Designing a minibinder against a MarR family regulator

The chemical problem at this site was how to cover greasy side chains that lie among charged ones. The target, a MarR family transcriptional regulator from Oscillospiraceae, presented a largely helical surface on which Met24, Leu31, Leu107 and Phe111 lay alongside arginines, glutamates and neutral polar residues. Every structure and binding outcome here was predicted from modeled complexes, and none was measured.

The target sequence: MICQNLVEELEEAYTLITVVEEEMVENAKKLDLSLAEVHMLQAIGKNKEKGRTISELAAERYITLSSVTIAVNKLARKGYVLKTKAQRDGRVVYARLTEQGERVDRLYRRFHQSLAHNMVEGFSEEEKQVLLKGIGRLNNFLQHRIEKMEASK

The starting binder, 89 residues long: MDEKLRRLFEEAERLAHELNRLNMRLFDLVQKKGIDELDADATNEFFDAADEAIEILQESSQEGKLSEDAAERLRELVARAREAADAIS

Structure prediction before any mutation:
Amino acid sequence: MICQNLVEELEEAYTLITVVEEEMVENAKKLDLSLAEVHMLQAIGKNKEKGRTISELAAERYITLSSVTIAVNKLARKGYVLKTKAQRDGRVVYARLTEQGERVDRLYRRFHQSLAHNMVEGFSEEEKQVLLKGIGRLNNFLQHRIEKMEASK
Amino acid sequence: MDEKLRRLFEEAERLAHELNRLNMRLFDLVQKKGIDELDADATNEFFDAADEAIEILQESSQEGKLSEDAAERLRELVARAREAADAIS
Repeated sequence: MICQNLVEELEEAYTLITVVEEEMVENAKKLDLSLAEVHMLQAIGKNKEKGRTISELAAERYITLSSVTIAVNKLARKGYVLKTKAQRDGRVVYARLTEQGERVDRLYRRFHQSLAHNMVEGFSEEEKQVLLKGIGRLNNFLQHRIEKMEASK
Repeated sequence: MDEKLRRLFEEAERLAHELNRLNMRLFDLVQKKGIDELDADATNEFFDAADEAIEILQESSQEGKLSEDAAERLRELVARAREAADAIS
């Protein structure tokens, strides 16, 4: 049945993506980064010019403000992040990527683009749209479950 | 007109495939050495060219259009990415 095959493929894809992403950061021994720290850099890098606030990062990562603060401070000490205060409100802190932080973020973004390219290579436009619809439904399902989880806290 | 647009999209697809092959070369190097051991300037040049090329490809696919100016830019960017990738290795 197609649903059982899909379950198996989803489980395998999650595992394999994780293994490759971990390998890429572990092979860069001088960086001293965990995969979780790489994912924080990616979240920060979504706004290159202004950076992201601690609150924006906590909301996107679905973790606490204190957890984001700890991670951002650690990345700043390692030279991957710069913290700046908003001119008008000194209590607002923006995190921005340094050149070294951008280098890591860009590698992982390139990896994800390559995953997408290889996944749809040879597909018709109609087949690509069906795939996008399926992924969109998966994302909506997961987002709804996350919202229910947060509401029960 | 349809024929000209079709040829532009076929060229864009060939360029996207070349860009993906260049990405795979980068990932091979990262697996061997780690990104911290690669030439930083060449790697950044590759990322710059590749990022803009992907933007053009995404916009053209979404709009169903590809101007001659955009196709020319795409050719230039992939050539720059190729040169940068060669300098990394």

The binder met the target through its first two helices and the loop between them. Each step was compared with the baseline, the best design up to that point.

Step 1. With alanine 40 to isoleucine, alanine 50 to phenylalanine and aspartate 51 to threonine built in, the binder was predicted to be a far looser partner. No reliable complex emerged. In the baseline, binder Ala50 lay against target Arg110, and Asp51 paired with target Arg106 and Arg110. Adding bulk while removing that charge may have been too much, but no single substitution could be blamed.

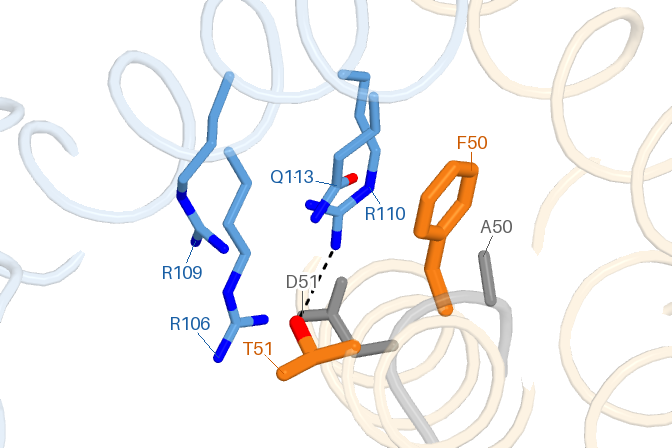
Aspartate 51 to threonine and alanine 50 to phenylalanine near target Arg106 and Arg110, with old side chains gray, new ones orange and target residues blue. In every panel, a dashed line is a polar contact in that particular model; a bond that most other predictions lack is treated as absent in the text.

Step 2. Computationally, the binder carrying alanine 16 to leucine, aspartate 36 to serine and alanine 50 to valine compared unfavorably with the baseline. Binder Leu16 reached target His117, and Val50 still met target Arg110. In the loop, however, Asp36 had rested against target Ala28, Lys30 and Leu31, whereas serine only grazed Leu31. Binder Glu37 also lost its salt bridge to Lys30, suggesting a loosened loop.

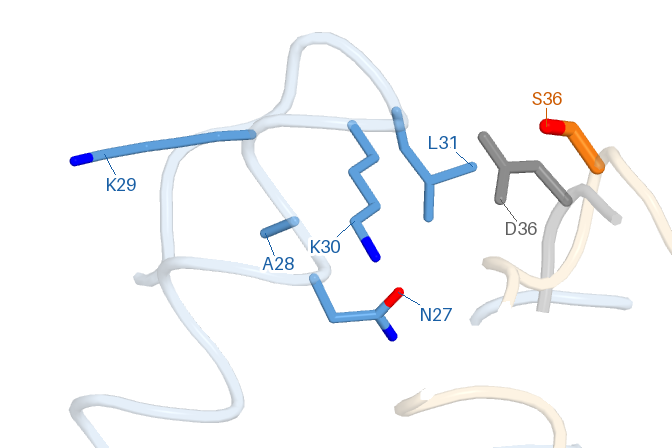
Aspartate 36 to serine, with target Ala28, Lys30 and Leu31.

Step 3. Valine 30 to threonine, aspartate 36 to glutamate and alanine 40 to leucine together marked a predicted regression. The more polar Thr30 kept target Leu107 but let go of target Met24, and Glu36 retained only target Lys30. Binder Leu40 settled against target Arg103, apparently too little compensation.

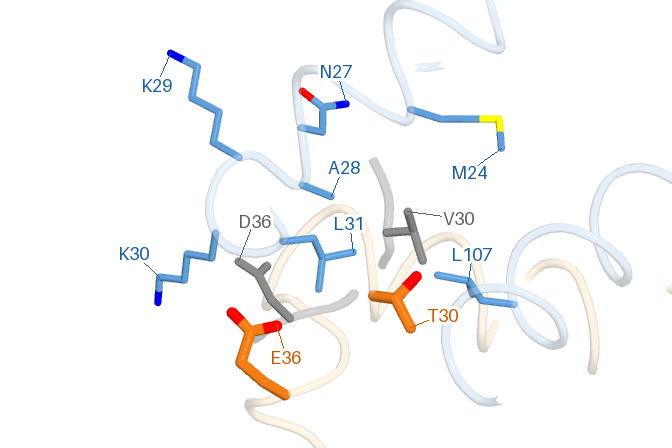
Aspartate 36 to glutamate and valine 30 to threonine, with target Met24, Lys30, Leu31 and Leu107.

Step 4. Swapped into the baseline, glutamine 31 to methionine left predicted binding about the same. This first-helix position gave up its hydrogen bond to target Glu23 and added packing against target Met24, seemingly an even trade. The glutamine stayed.

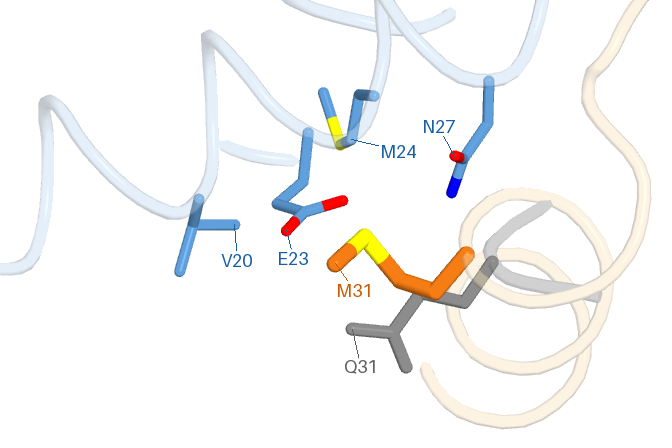
Glutamine 31 to methionine, with target Val20, Glu23, Met24 and Asn27.

Step 5. Given histidine 17 to aspartate, the binder was predicted to be a tighter partner, and it became the baseline. Both side chains hydrogen-bonded to target His117. The histidine had also leaned on target Glu121, while the aspartate put a like charge near it. A carboxylate may accept the hydrogen bond better, but the contacts did not really explain the gain.

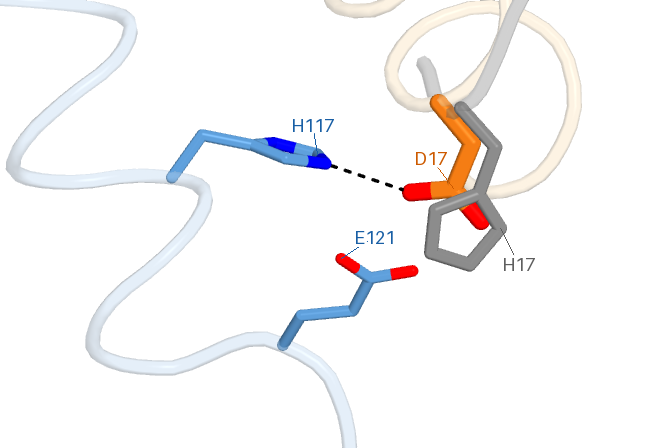
Histidine 17 to aspartate, with target His117 and Glu121.

Step 6. The binder carrying asparagine 20 to histidine, valine 30 to methionine and asparagine 44 to tyrosine fared far worse in the calculation, and could not be placed with confidence. Binder Asn20 had hydrogen-bonded to target Ser114 and Asn118, Asn44 to target Glu99, and Val30 had filled a hydrophobic contact. Each replacement was larger, so crowding was plausible.

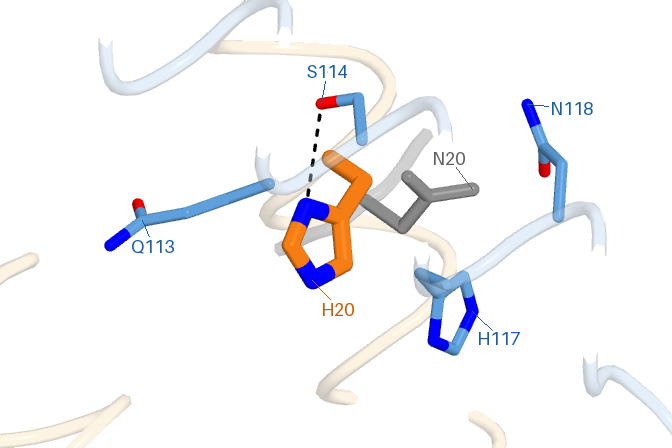
Asparagine 20 to histidine, with target Ser114, His117 and Asn118.

Step 7. Glutamine 31 to histidine, isoleucine 35 to threonine and isoleucine 54 to methionine registered as a predicted setback. Binder His31 hydrogen-bonded to target Glu23 and Asn27, and Met54 preserved the contact with target Gln113. In the loop, Thr35 moved to target Leu31, abandoning Leu107 and a backbone hydrogen bond to Arg103. That smaller, polar side chain was a likely, though unproven, cause.

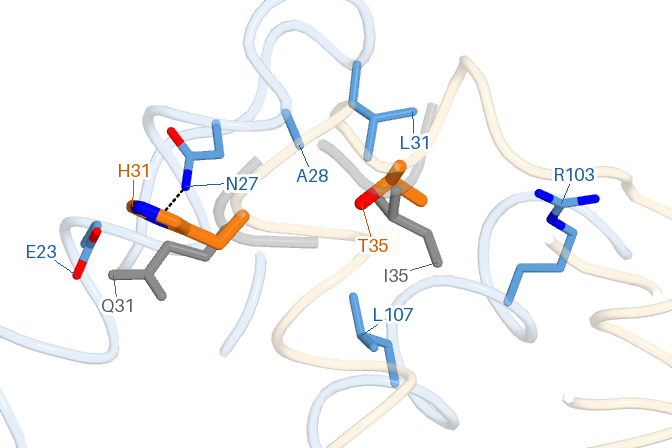
Isoleucine 35 to threonine and glutamine 31 to histidine, with target Glu23, Asn27, Leu31, Arg103 and Leu107.

Step 8. On its own, asparagine 23 to aspartate boosted predicted binding and was carried forward. The asparagine had lain against target Arg110 and hydrogen-bonded to target Ser114. Aspartate, nearly the same shape, traded that bond for a salt bridge to Arg110, which binder Asp51 relinquished. The arginine seemed well served by a partner on the first helix.

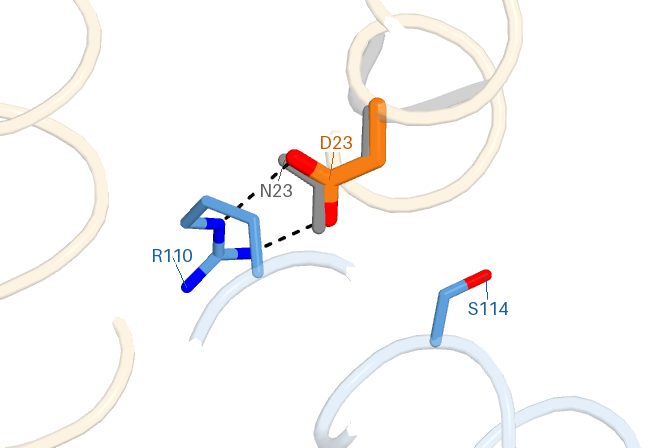
Asparagine 23 to aspartate, with target Arg110 and Ser114.

Step 9. With aspartate 23 to serine, the binder was predicted to be an essentially unchanged partner. Serine still lay against target Arg110 and hydrogen-bonded to it. This suggested that a direct polar bond to the arginine, which the asparagine had lacked, mattered more than charge itself. The baseline kept Asp23.

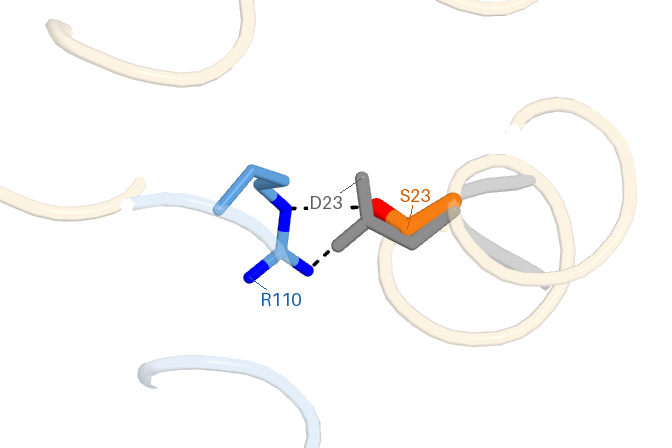
Aspartate 23 to serine, with target Arg110.

Step 10. Computationally, leucine 19 to glutamine, alanine 50 to glutamate and aspartate 51 to tyrosine compared very poorly with the baseline. Binder Glu50 gained a salt bridge to target Arg110, but Gln19 and Tyr51 found no lasting partner. Target Arg106 lost both its pairing with Asp51 and its hydrogen bond to the backbone of binder Phe47. Serving one arginine apparently did not make up for neglecting the other.

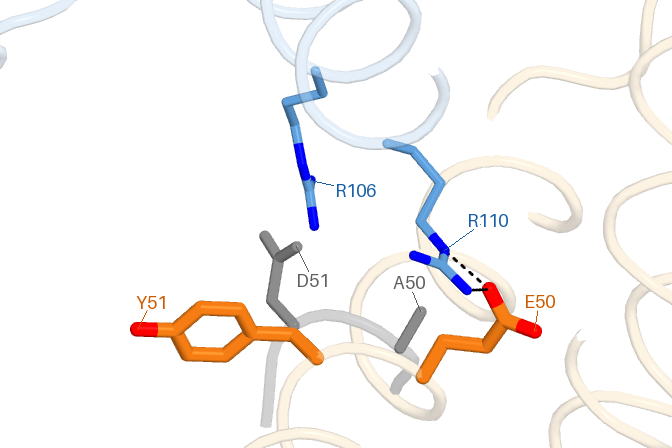
Alanine 50 to glutamate and aspartate 51 to tyrosine, with target Arg106 and Arg110.

Step 11. Isoleucine 35 to leucine, aspartate 36 to asparagine and phenylalanine 47 to leucine amounted to a large predicted regression. Binder Leu35 spread onto target Leu31 and Val104 but lost the backbone bond to Arg103. Asn36 held only Leu31, the salt bridge from binder Glu37 to target Lys30 broke, and Leu47 fell short of target Leu107. Conservative as they looked, these substitutions together seemed to unsettle both the loop and the second helix.

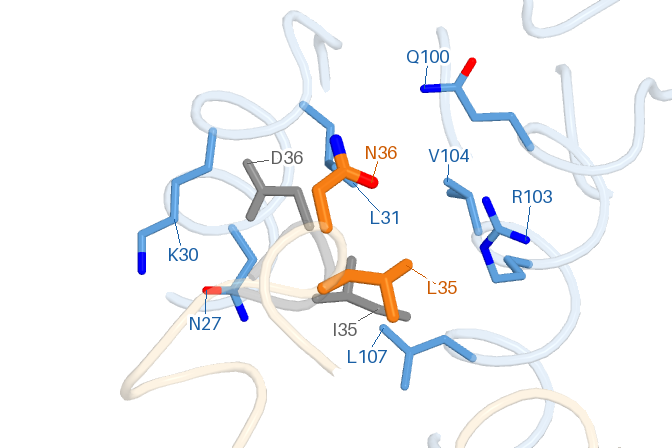
Isoleucine 35 to leucine and aspartate 36 to asparagine, with target Lys30, Leu31, Arg103, Val104 and Leu107.

Step 12. Swapped in together, aspartate 17 to serine, aspartate 23 to asparagine and leucine 38 to asparagine severely impaired predicted binding. Binder Ser17 bonded to target Glu121 instead of His117, Asn23 lost the salt bridge to target Arg110, and Asn38 left the edge of target Arg103. Both earlier gains had been removed, which probably accounted for part of the drop.

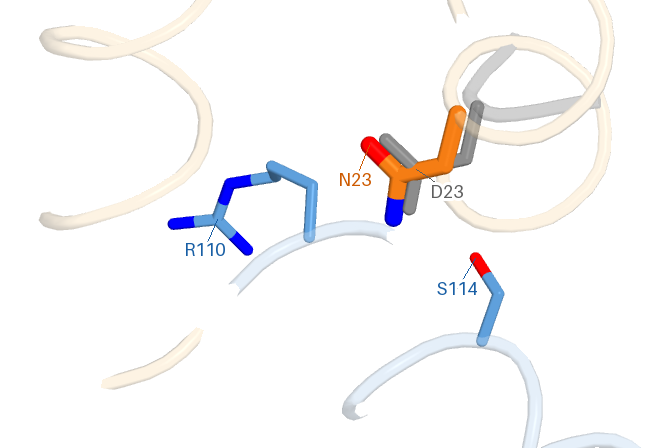
Aspartate 23 to asparagine, with target Arg110 and Ser114.

Step 13. With methionine 24 to glutamine, glutamine 31 to methionine and isoleucine 88 to methionine, the binder was predicted to hold the target more tightly, and all three entered the baseline. Binder Gln24 hydrogen-bonded to target Ser114, which the methionine had only brushed. Met31 lay across target Val20, Glu23 and Met24, while Met88, on the third helix, made no persistent contact. Since Met31 alone had been neutral earlier, Gln24 was an attractive explanation, but it was never tested separately.

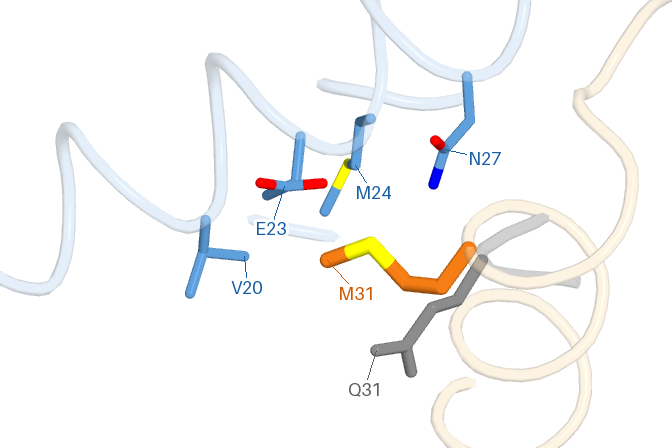
Glutamine 31 to methionine, with target Val20, Glu23, Met24 and Asn27.

Step 14. In the calculation, the binder carrying leucine 19 to tyrosine bound less favorably than the baseline. The leucine had only skimmed target Arg110, and the tyrosine made no stable contact with the target. So small a change at the interface left the decline unexplained.

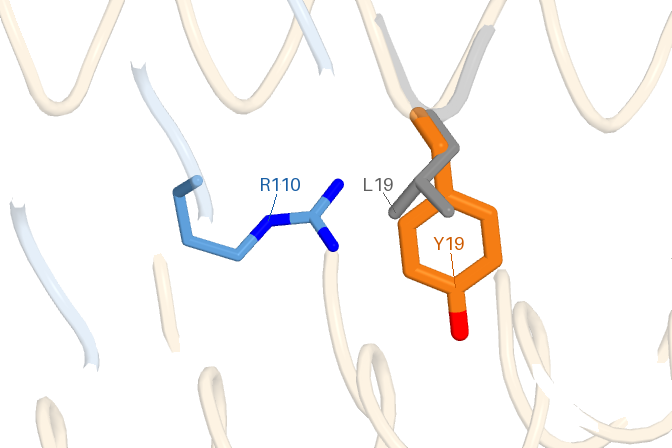
Leucine 19 to tyrosine, with target Arg110.

Step 15. Aspartate 23 to asparagine, aspartate 36 to glutamate and phenylalanine 47 to tyrosine came out as a steep predicted regression. Binder Tyr47 kept the ring's packing and added hydrogen bonds to the target backbone at Arg103 and Leu107. Meanwhile Asn23 nearly disengaged from target Arg110, and Glu36 lost target Ala28. Reverting position 23 probably hurt, so the tyrosine could not be judged alone.

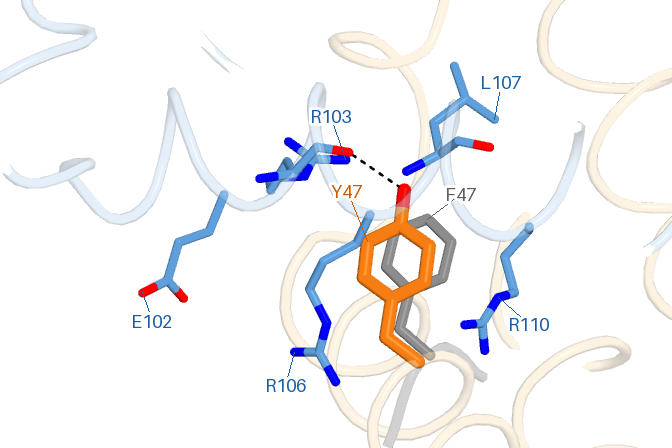
Phenylalanine 47 to tyrosine, with target Arg103, Arg106, Leu107 and Arg110.

Step 16. Introduced together, leucine 19 to lysine, valine 30 to glycine and asparagine 44 to arginine greatly weakened predicted binding, leaving no trustworthy complex. Glycine removed the side chain that had covered target Met24 and Leu107, and it tends to destabilize helices. The new positive charges, at positions bordering target Arg103, Arg106 and Arg110, may also have been repelled.

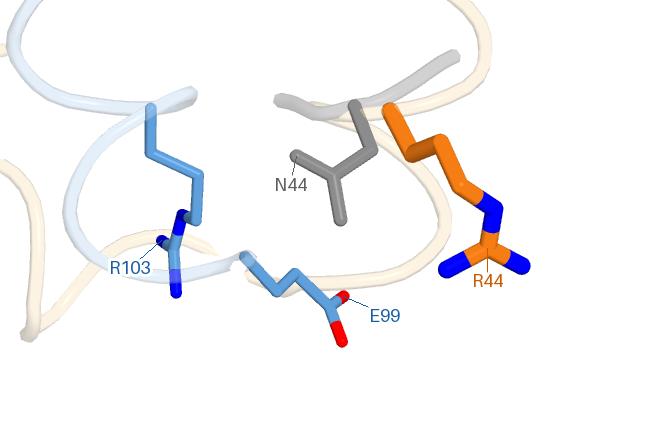
Asparagine 44 to arginine, with target Glu99 and Arg103.

Step 17. With alanine 50 to serine, the binder was predicted to be a looser partner. The alanine methyl had rested on target Arg110, which serine scarcely reached. Binder Leu26 also lost Arg110, and Ile54 lost target Gln113. This second-helix position seemed to suit a small nonpolar group against the arginine's hydrocarbon stem.

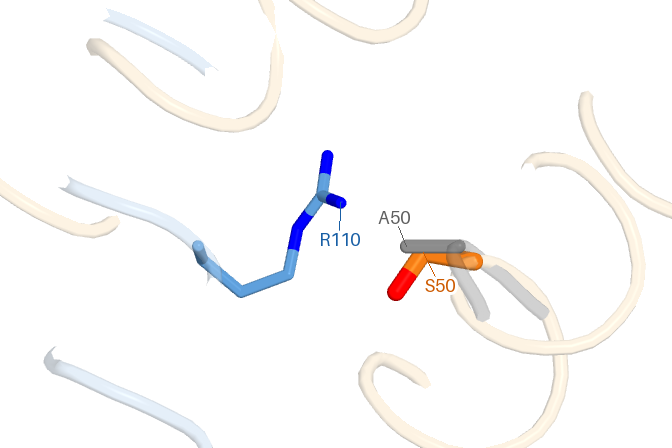
Alanine 50 to serine, with target Arg110.

The best design was therefore the one from step 13, carrying Asp17, Asp23, Gln24, Met31 and Met88. Its interface was modeled with confidence, and its predicted binding was far better than that of the start.

The final sequence: MDEKLRRLFEEAERLADELNRLDQRLFDLVMKKGIDELDADATNEFFDAADEAIEILQESSQEGKLSEDAAERLRELVARAREAADAMS

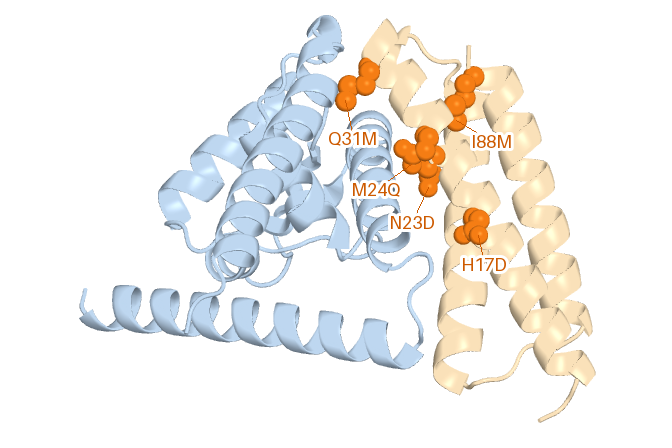
The whole final complex, with the target pale blue, the binder pale orange and side chains that differ from the start as orange spheres.

What the predictions favored was a hydrophobic center with well-placed polar partners around it. Binder Leu26, Phe27, Val30, Ile35 and Phe47 gathered on target Leu107, with Phe27 also covering Phe111 and Val30 reaching Met24. Target Arg110 was best met by aspartate or serine at binder position 23 and alanine at 50, while target Arg106 paired with binder Asp48 and Asp51. Along the first helix, Asp17, Asn20 and Gln24 supplied hydrogen bonds to target His117, Asn118 and Ser114, and position 31 accepted glutamine or methionine. In the loop, Asp36 and Glu37 held the region around target Lys30.

The predictions argued against asparagine at binder position 23, serine at 50 and tyrosine at 19. More tentatively, since these substitutions came only in groups, they disfavored replacing Val30, Ile35, Asp36 or Asp51, enlarging Ala50, and bringing positive charge toward the target's arginines.